The binder covered a mostly helical surface of the Arm DNA-binding domain-containing protein from Ligilactobacillus salivarius, where exposed isoleucines and a tyrosine lay among serines and charged residues. All structures and binding effects described here were computed, not measured.

Target sequence: MATFRKYKTKKGMLWRYQILVGTDTVTGKRKYKTKGGFYTKKETKLAADEVEKKINNPNFLDNENITFGEVYERWIANYKLTVKESSFYIIEIQYKSKILPILGNKKINQITTIECQDLINYWYSIPLKNYKVIFNLVTRIFKYAKQLNSSK

Starting binder sequence: SYYNLSDKELEKEVAKLNKKVKKEAKKKGIKEESLKFGKEEVKEIIKEFGSLTEAIKSLLDLYEVAKELGEEEKARAIFEAVKALVYQLAKEKQ

The predicted pose of the binder on its target:
Amino acid sequence: MATFRKYKTKKGMLWRYQILVGTDTVTGKRKYKTKGGFYTKKETKLAADEVEKKINNPNFLDNENITFGEVYERWIANYKLTVKESSFYIIEIQYKSKILPILGNKKINQITTIECQDLINYWYSIPLKNYKVIFNLVTRIFKYAKQLNSSK
Amino acid sequence: SYYNLSDKELEKEVAKLNKKVKKEAKKKGIKEESLKFGKEEVKEIIKEFGSLTEAIKSLLDLYEVAKELGEEEKARAIFEAVKALVYQLAKEKQ
């Protein structure tokens, strides 16, 4: 799964790894993670093994291809542990009934500010009287996705 | 839909639903020991939905969604929240 290569720098020979992390099912393009700057092959392999362990974790998130619904599933699993069961069900049903049918299959990095504004305007117009509550739940998922990126 | 109901109409509708829920629970042998809502939880729900009456209306809609999805345990939990909020509404009238 990982490949290891030496490369030359001004300060001598270094090592890098390349790991296949996924394939875009629409385009067929392979996605790789590459990291270099290692002084030995052994050090490089240890670093690559840690990345492979994360990739093989069922909770691993690929930020380029992850959908809103996949981020939600990870967020809701954590949220369940922090609240009482009844509060959890109230939040869960709102996502399942109002949010996931619209946003769940969209790649989270491709949901634009304009699309979010259009959605707010739509909810207001039908009308969905609690649209502010629903939008706050949407922003929780975006905040969580941002937190996952910043924790690296 | 519950959007146009007055506070009095909401209380009456919830009382009618409560009778139906109790009858169904008795028929199925389900004991109501369940998910209780404390003052802090009620306060958080009211804050989230903007007002007591808006919270009741929104939770009733969610209760019906849960019932249609066949999520009986979740529907019961949501209805307990509805009952707690209606109790608070009745208390504020005094």
């Amino acid at each position: 799964m990982a490949t290891f290569r030496k490369y030359k720098t001004k300060k001598g020979m270094l090592w890098r790894y390349q790991i296949l992390v996924g394939t875009d099912t629409v385009t067929g393009k392979r996605k790789y993670k590459t990291k270099g700057g290692f002084y030995t092959k052994k050090e490089t392999k240890l670093a690559a093994d840690e990345v492979e362990k994360k990739i093989n974790n069922p909770n691993f998130l690929d930020n380029e291809n992850i959908t809103f619904g996949e981020v939600y599933e990870r967020w809701i699993a954590n949220y369940k542990l922090t609240v009482k069961e009844s509060s959890f069900y109230i939040i869960e049903i709102q996502y399942k009934s109002k949010i996931l049918p619209i946003l769940g299959n969209k790649k989270i990095n491709q949901i634009t500010t304009i699309e979010c504004q259009d959605l707010i305007n739509y909810w207001y117009s039908i009308p969905l009287k609690n649209y502010k509550v629903i939008f706050n739940l949407v922003t929780r998922i975006f905040k969580y996705a941002k937190q996952l990126n910043s924790s690296k | 839909s519950y959007y146009n109901l007055s506070d009095k109409e909401l209380e009456k509708e919830v009382a009618k639903l409560n009778k139906k829920v109790k009858k169904e629970a008795k028929k199925k042998g389900i004991k109501e020991e369940s998910l209780k809502f404390g003052k802090e939880e009620v306060k958080e729900i009211i804050k989230e939905f903007g007002s007591l009456t808006e919270a009741i209306k929104s939770l009733l809609d969610l209760y019906e969604v849960a019932k249609e999805l066949g999520e009986e345990e979740k529907a019961r939990a949501i209805f307990e929240a509805v009952k707690a909020l209606v109790y608070q509404l009745a208390k504020e009238k005094q």

Each design added a mutation to the incumbent, the best binder up to that point, and was compared with it.

## Design 1: E48M

The prediction for E48M was a large gain in binding. In binder helix 2, E48 had only grazed target I91, V133, L137 and R140, whereas methionine settled against target I90 and I91. A flexible, nonpolar side chain probably suited these isoleucines better than a carboxylate, which is costly to strip of water. E48M was carried forward.

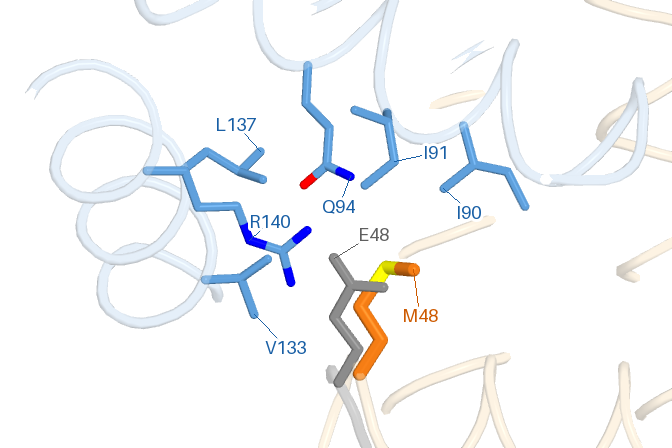
E48M near target I90, I91, V133, L137 and R140, with the old side chain gray, the new one orange and target residues blue. Dashes in these pictures mark polar contacts in a single prediction; a bond that most other predictions lack is treated as absent in the text.

## Design 2: L59F

According to the prediction, the L59F variant bound far worse than the incumbent. L59, in binder helix 3, had rested against target I90, but the variant could not be placed reliably on the target. The rigid ring may have been too bulky for this space. Leucine was retained.

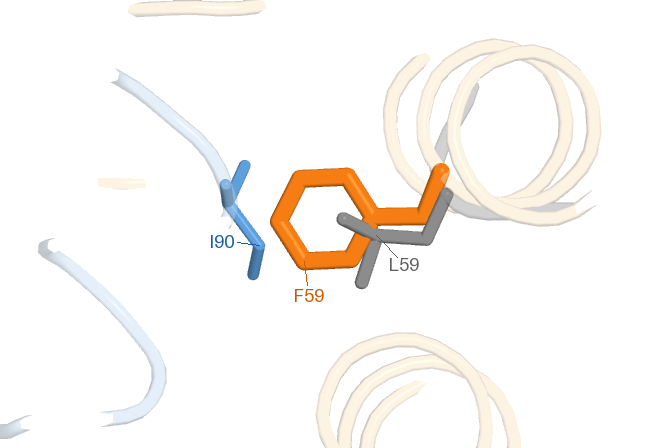
L59F beside target I90.

## Design 3: E80R

The computed affinity of E80R was higher than that of the incumbent. E80, in binder helix 4, had no stable partner on the target. Arginine formed a salt bridge with target E85, and the backbone of binder A77 gained a hydrogen bond to target S86. Reversing the charge plausibly helped because E85 also lay near another acid, binder E73. The incumbent became E48M/E80R.

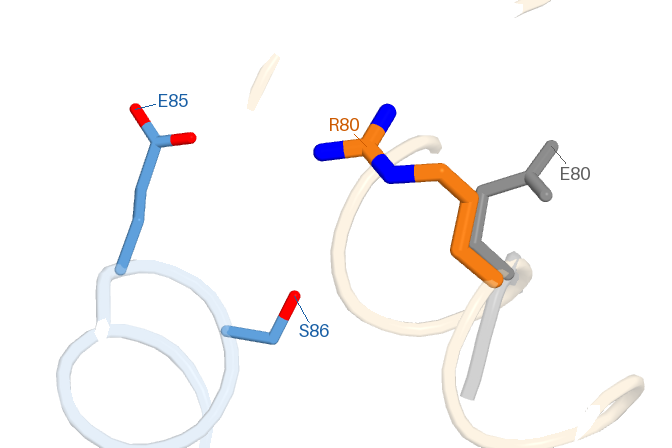
E80R with target E85 and S86.

## Design 4: K74W

K74W, in binder helix 4, strongly disfavored modelled binding. K74 had lain against target Y89 and formed a salt bridge with E92, despite the like charge of nearby target K96. No dependable complex emerged with tryptophan, which added bulk and could not supply the ion pair. The mutation was discarded.

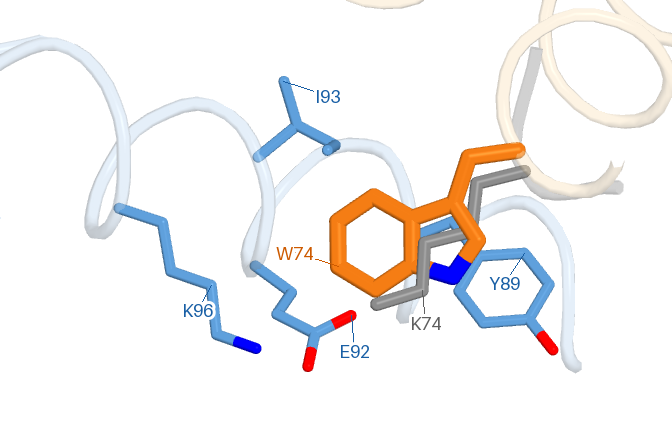
K74W overlaid on the earlier design's pose, with target Y89, E92, I93 and K96.

## Design 5: E41G

For E41G, predicted binding fell sharply. In the incumbent, E41 of binder helix 2 lay against target K84 and hydrogen-bonded to S87. Glycine offered no side chain for either contact and may also have loosened the helix. The binding mode became uncertain, and glutamate stayed.

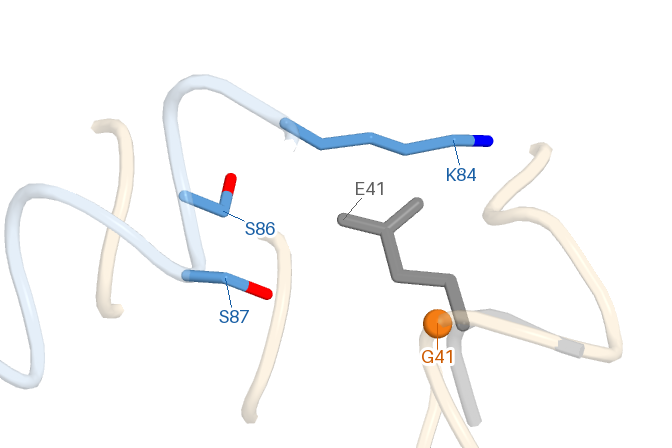
E41G near target K84, S86 and S87.

## Design 6: E41L

The E41L variant was predicted to bind much more weakly than the incumbent. Leucine favors helices and is similar in size to glutamate, yet it too left the binder's placement unresolved. Its inability to hydrogen-bond to target S87 suggested that filling the space beside K84 was insufficient. It was not adopted.

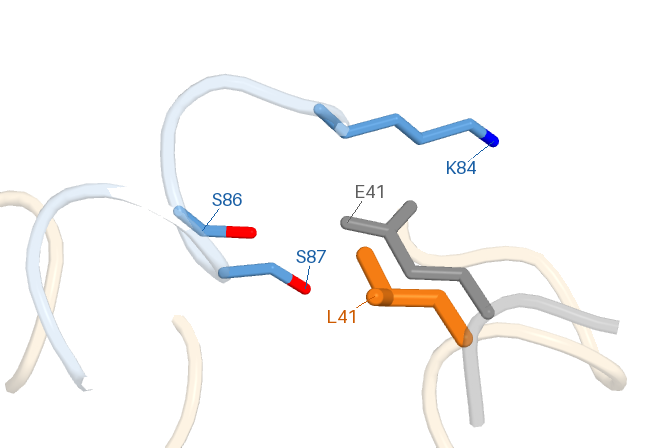
E41L near target K84, S86 and S87.

## Design 7: E41W

Expected affinity was lower with E41W than with the incumbent. Tryptophan kept a hydrogen bond to target S87 but lost the packing against K84, which instead bonded to the backbone of binder K36. The surviving polar contact may explain why the penalty was smaller than for glycine or leucine. E41 again remained.

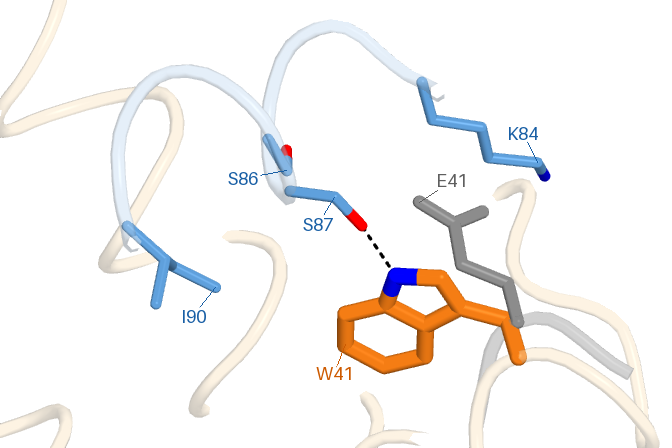
E41W with target K84, S86, S87 and I90.

## Design 8: K74Y

Placing K74Y in the binding region was computed to impair binding severely. Tyrosine might in principle have stacked with target Y89, but no credible arrangement of the complex was found. Like tryptophan, it lacked the positive charge that had paired with target E92. Lysine was kept.

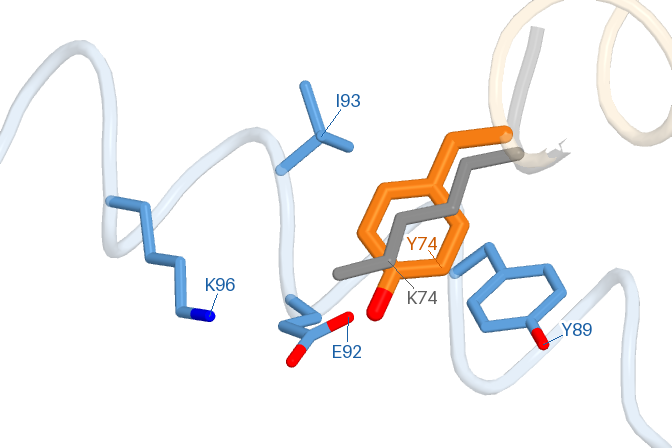
K74Y superimposed on the earlier design's pose, with target Y89, E92, I93 and K96.

## Design 9: Y3F

With Y3F, predicted binding was essentially flat. From a loop near the binder's N-terminus, either ring leaned against target K129, so the hydroxyl appeared to contribute little. The incumbent kept its tyrosine.

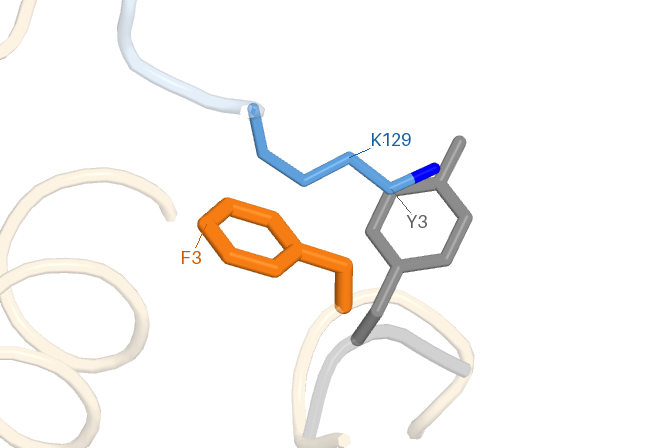
Y3F beside target K129.

## Design 10: F49M

In the prediction, the F49M variant bound far less well than the incumbent. F49, in binder helix 2, had spanned target I90 and V133, whereas methionine left both and contacted Q94. The broad ring probably covered this nonpolar patch in a way that a slender chain could not. The mutation was dropped.

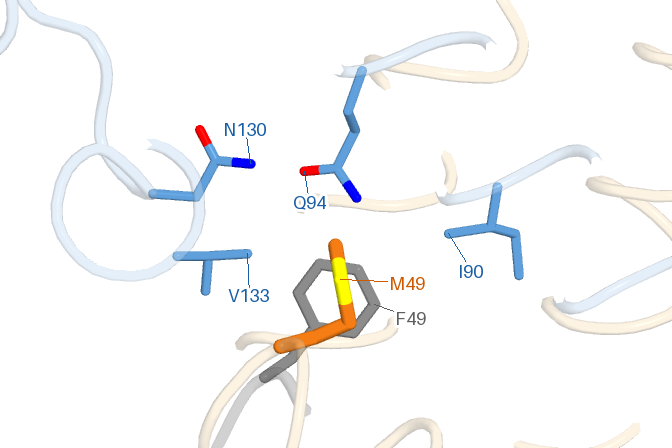
F49M with target I90, Q94, N130 and V133.

## Design 11: E41D

The modelled affinity of E41D was below that of the incumbent. Aspartate stayed against target K84 and formed a salt bridge with it, but lost the hydrogen bond to S87. Elsewhere, binder F49 picked up target Q94, while binder R80 lost its salt bridge with E85. The shorter acid may have shifted the binder, trading established contacts for less useful ones. It was not retained.

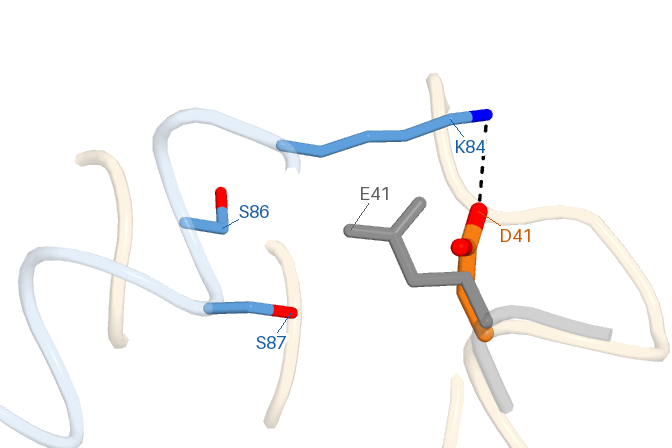
E41D near target K84, S86 and S87.

## Design 12: F49I

F49I was predicted to disfavor binding heavily. The variant had no well-defined position on the target, so new contacts could not be assigned. Short, branched isoleucine presumably could not bridge target I90 and V133 as the ring had. As with methionine, hydrophobicity alone seemed insufficient, and F49 stayed.

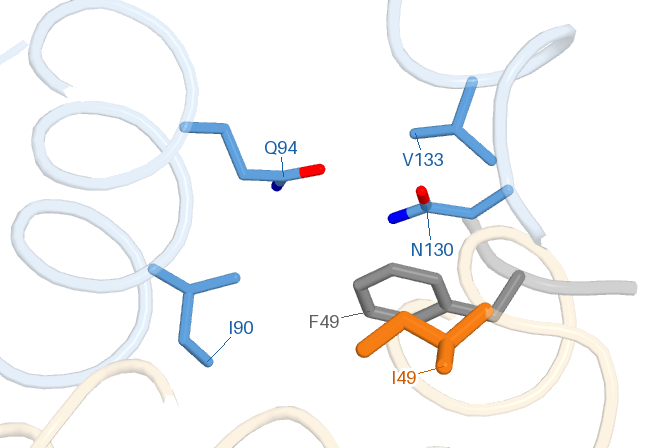
F49I laid onto the earlier design's pose, with target I90, Q94, N130 and V133.

## Design 13: A77N

The forecast for A77N was a steep drop in binding. A77, in binder helix 4, had nestled against target Y89 while its backbone hydrogen-bonded to S86. Asparagine gave no trustworthy complex, perhaps because a larger, polar side chain obstructed this close approach. Alanine was kept.

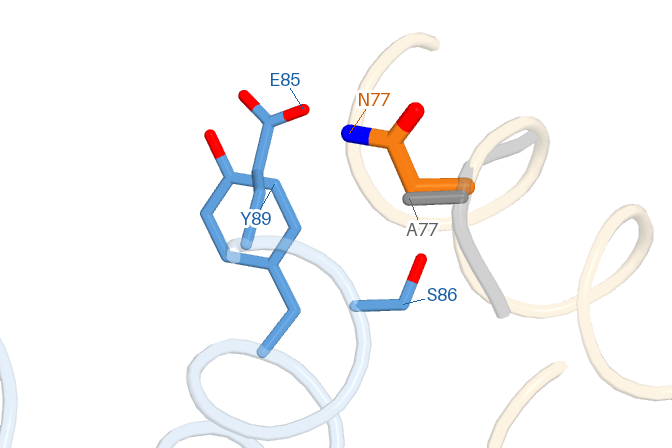
A77N overlaid on the earlier design's pose, with target E85, S86 and Y89.

## Design 14: L69A

The L69A variant was computed to bind far worse than the incumbent. L69, in binder helix 3, had only brushed target I93, yet the binder's placement became uncertain without it. So slight a contact did not explain the loss, although leucine may have supported the binder's own fold. The incumbent was unchanged.

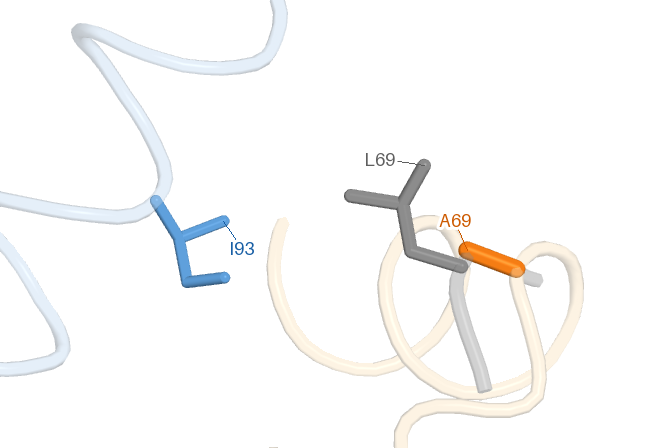
L69A superimposed on the earlier design's pose, with target I93.

## Design 15: K74E

Predicted affinity was much lower for K74E than for the incumbent. Glutamate could in principle have attracted target K96, but it would also have repelled E92, and no reliable complex resulted. Together with the aromatic variants, this suggested that pairing with E92 mattered more than relieving repulsion from K96. K74 remained.

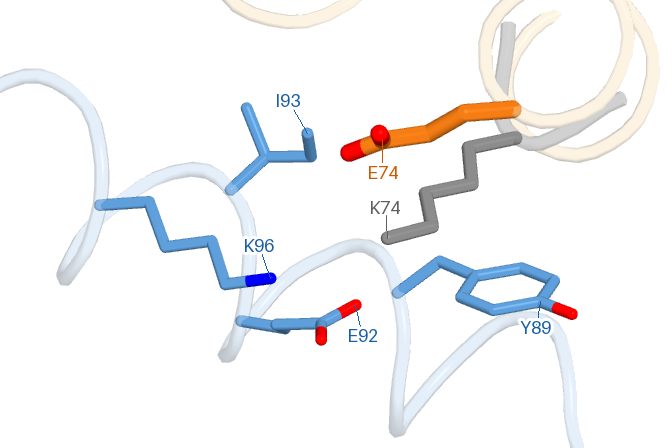
K74E laid onto the earlier design's pose, with target Y89, E92, I93 and K96.

## Design 16: F37I

F37I, in a binder loop, favored modelled binding. Phenylalanine had pressed against target S86, which isoleucine only skimmed. Binder E41, however, now lay against target S87 and added a hydrogen bond to its backbone. The benefit thus seemed indirect, with the smaller residue allowing E41 to seat more closely. The incumbent became F37I/E48M/E80R.

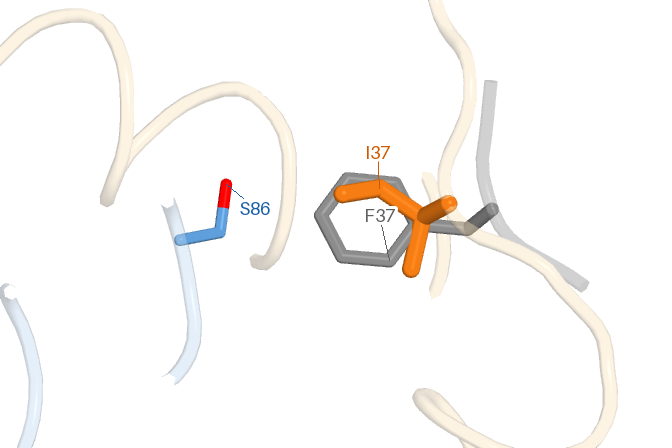
F37I beside target S86.

## Design 17: I37Y

For I37Y, the calculation indicated a large decline in binding. Tyrosine hydrogen-bonded to target S86, but binder E41 lost both its packing and its hydrogen bonds with S87 and formed a salt bridge with K84 instead. The bulky ring apparently displaced E41, at a cost that the new polar contacts did not repay. Isoleucine was kept.

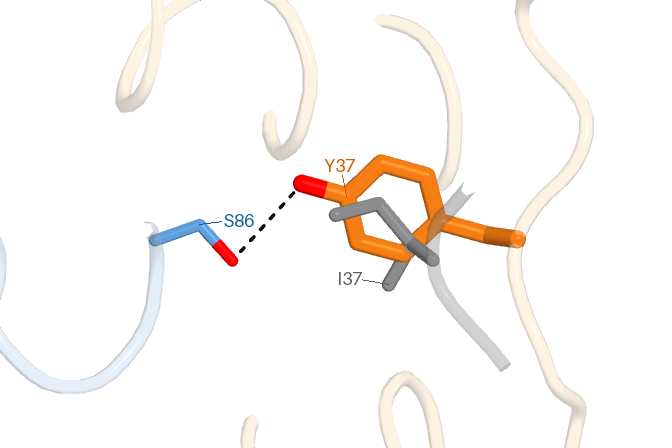
I37Y beside target S86.

## Design 18: E41Q

The E41Q variant was expected to bind less well than the incumbent. Glutamine preserved the contact with target K84 and the side-chain hydrogen bond to S87, but not the packing against S87 or the bond to its backbone. Binder S58 gained a hydrogen bond to target N130, evidently without compensating. Glutamate's length and charge together seemed to fit best, and it was retained.

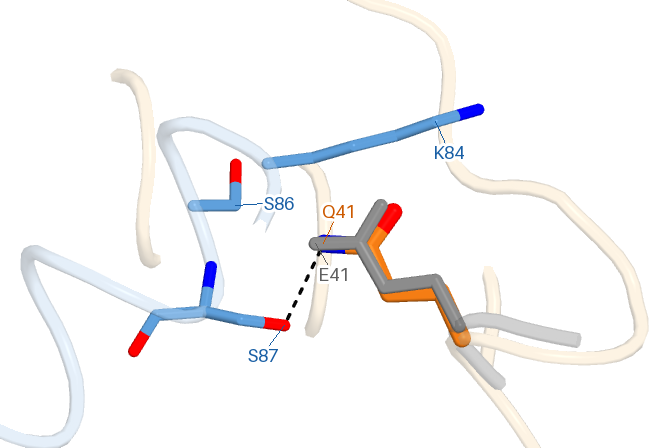
E41Q near target K84, S86 and S87.

## The final design

The best design overall was F37I/E48M/E80R. It was predicted to bind far better than the starting binder, and its interface was modelled with confidence.

Final binder sequence: SYYNLSDKELEKEVAKLNKKVKKEAKKKGIKEESLKIGKEEVKEIIKMFGSLTEAIKSLLDLYEVAKELGEEEKARAIFRAVKALVYQLAKEKQ

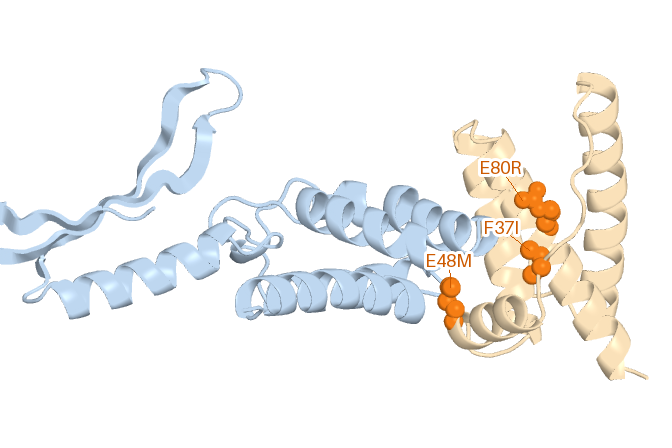
The whole final complex, with the target pale blue, the binder pale orange and side chains that differ from the start as orange spheres.

## What the predictions favored

At the center of the site, the predictions favored well-fitted nonpolar side chains: methionine at binder position 48 against target I91, phenylalanine at 49 across I90 and V133, and leucine at 59 against I90. Binder I45, L62, V65 and A66 completed the cover over target I90, I93 and Q94, but were not varied. Leucine was preferred to alanine at binder position 69, while either tyrosine or phenylalanine served at 3.

Around this core, the predictions favored specific polar partners. Binder E41 engaged target S87, seemingly helped by isoleucine at 37. Binder K74 and R80 paired with target E92 and E85, and the small binder A77 sat close to target S86 and Y89.

The choices to avoid, by these predictions, were aromatic rings at binder positions 37, 59 and 74, acids at 48, 74 and 80, asparagine at 77, and every tested replacement of E41 or F49. New hydrogen bonds or salt bridges did not improve computed binding when they came at the expense of the contacts between binder E41 and target S87.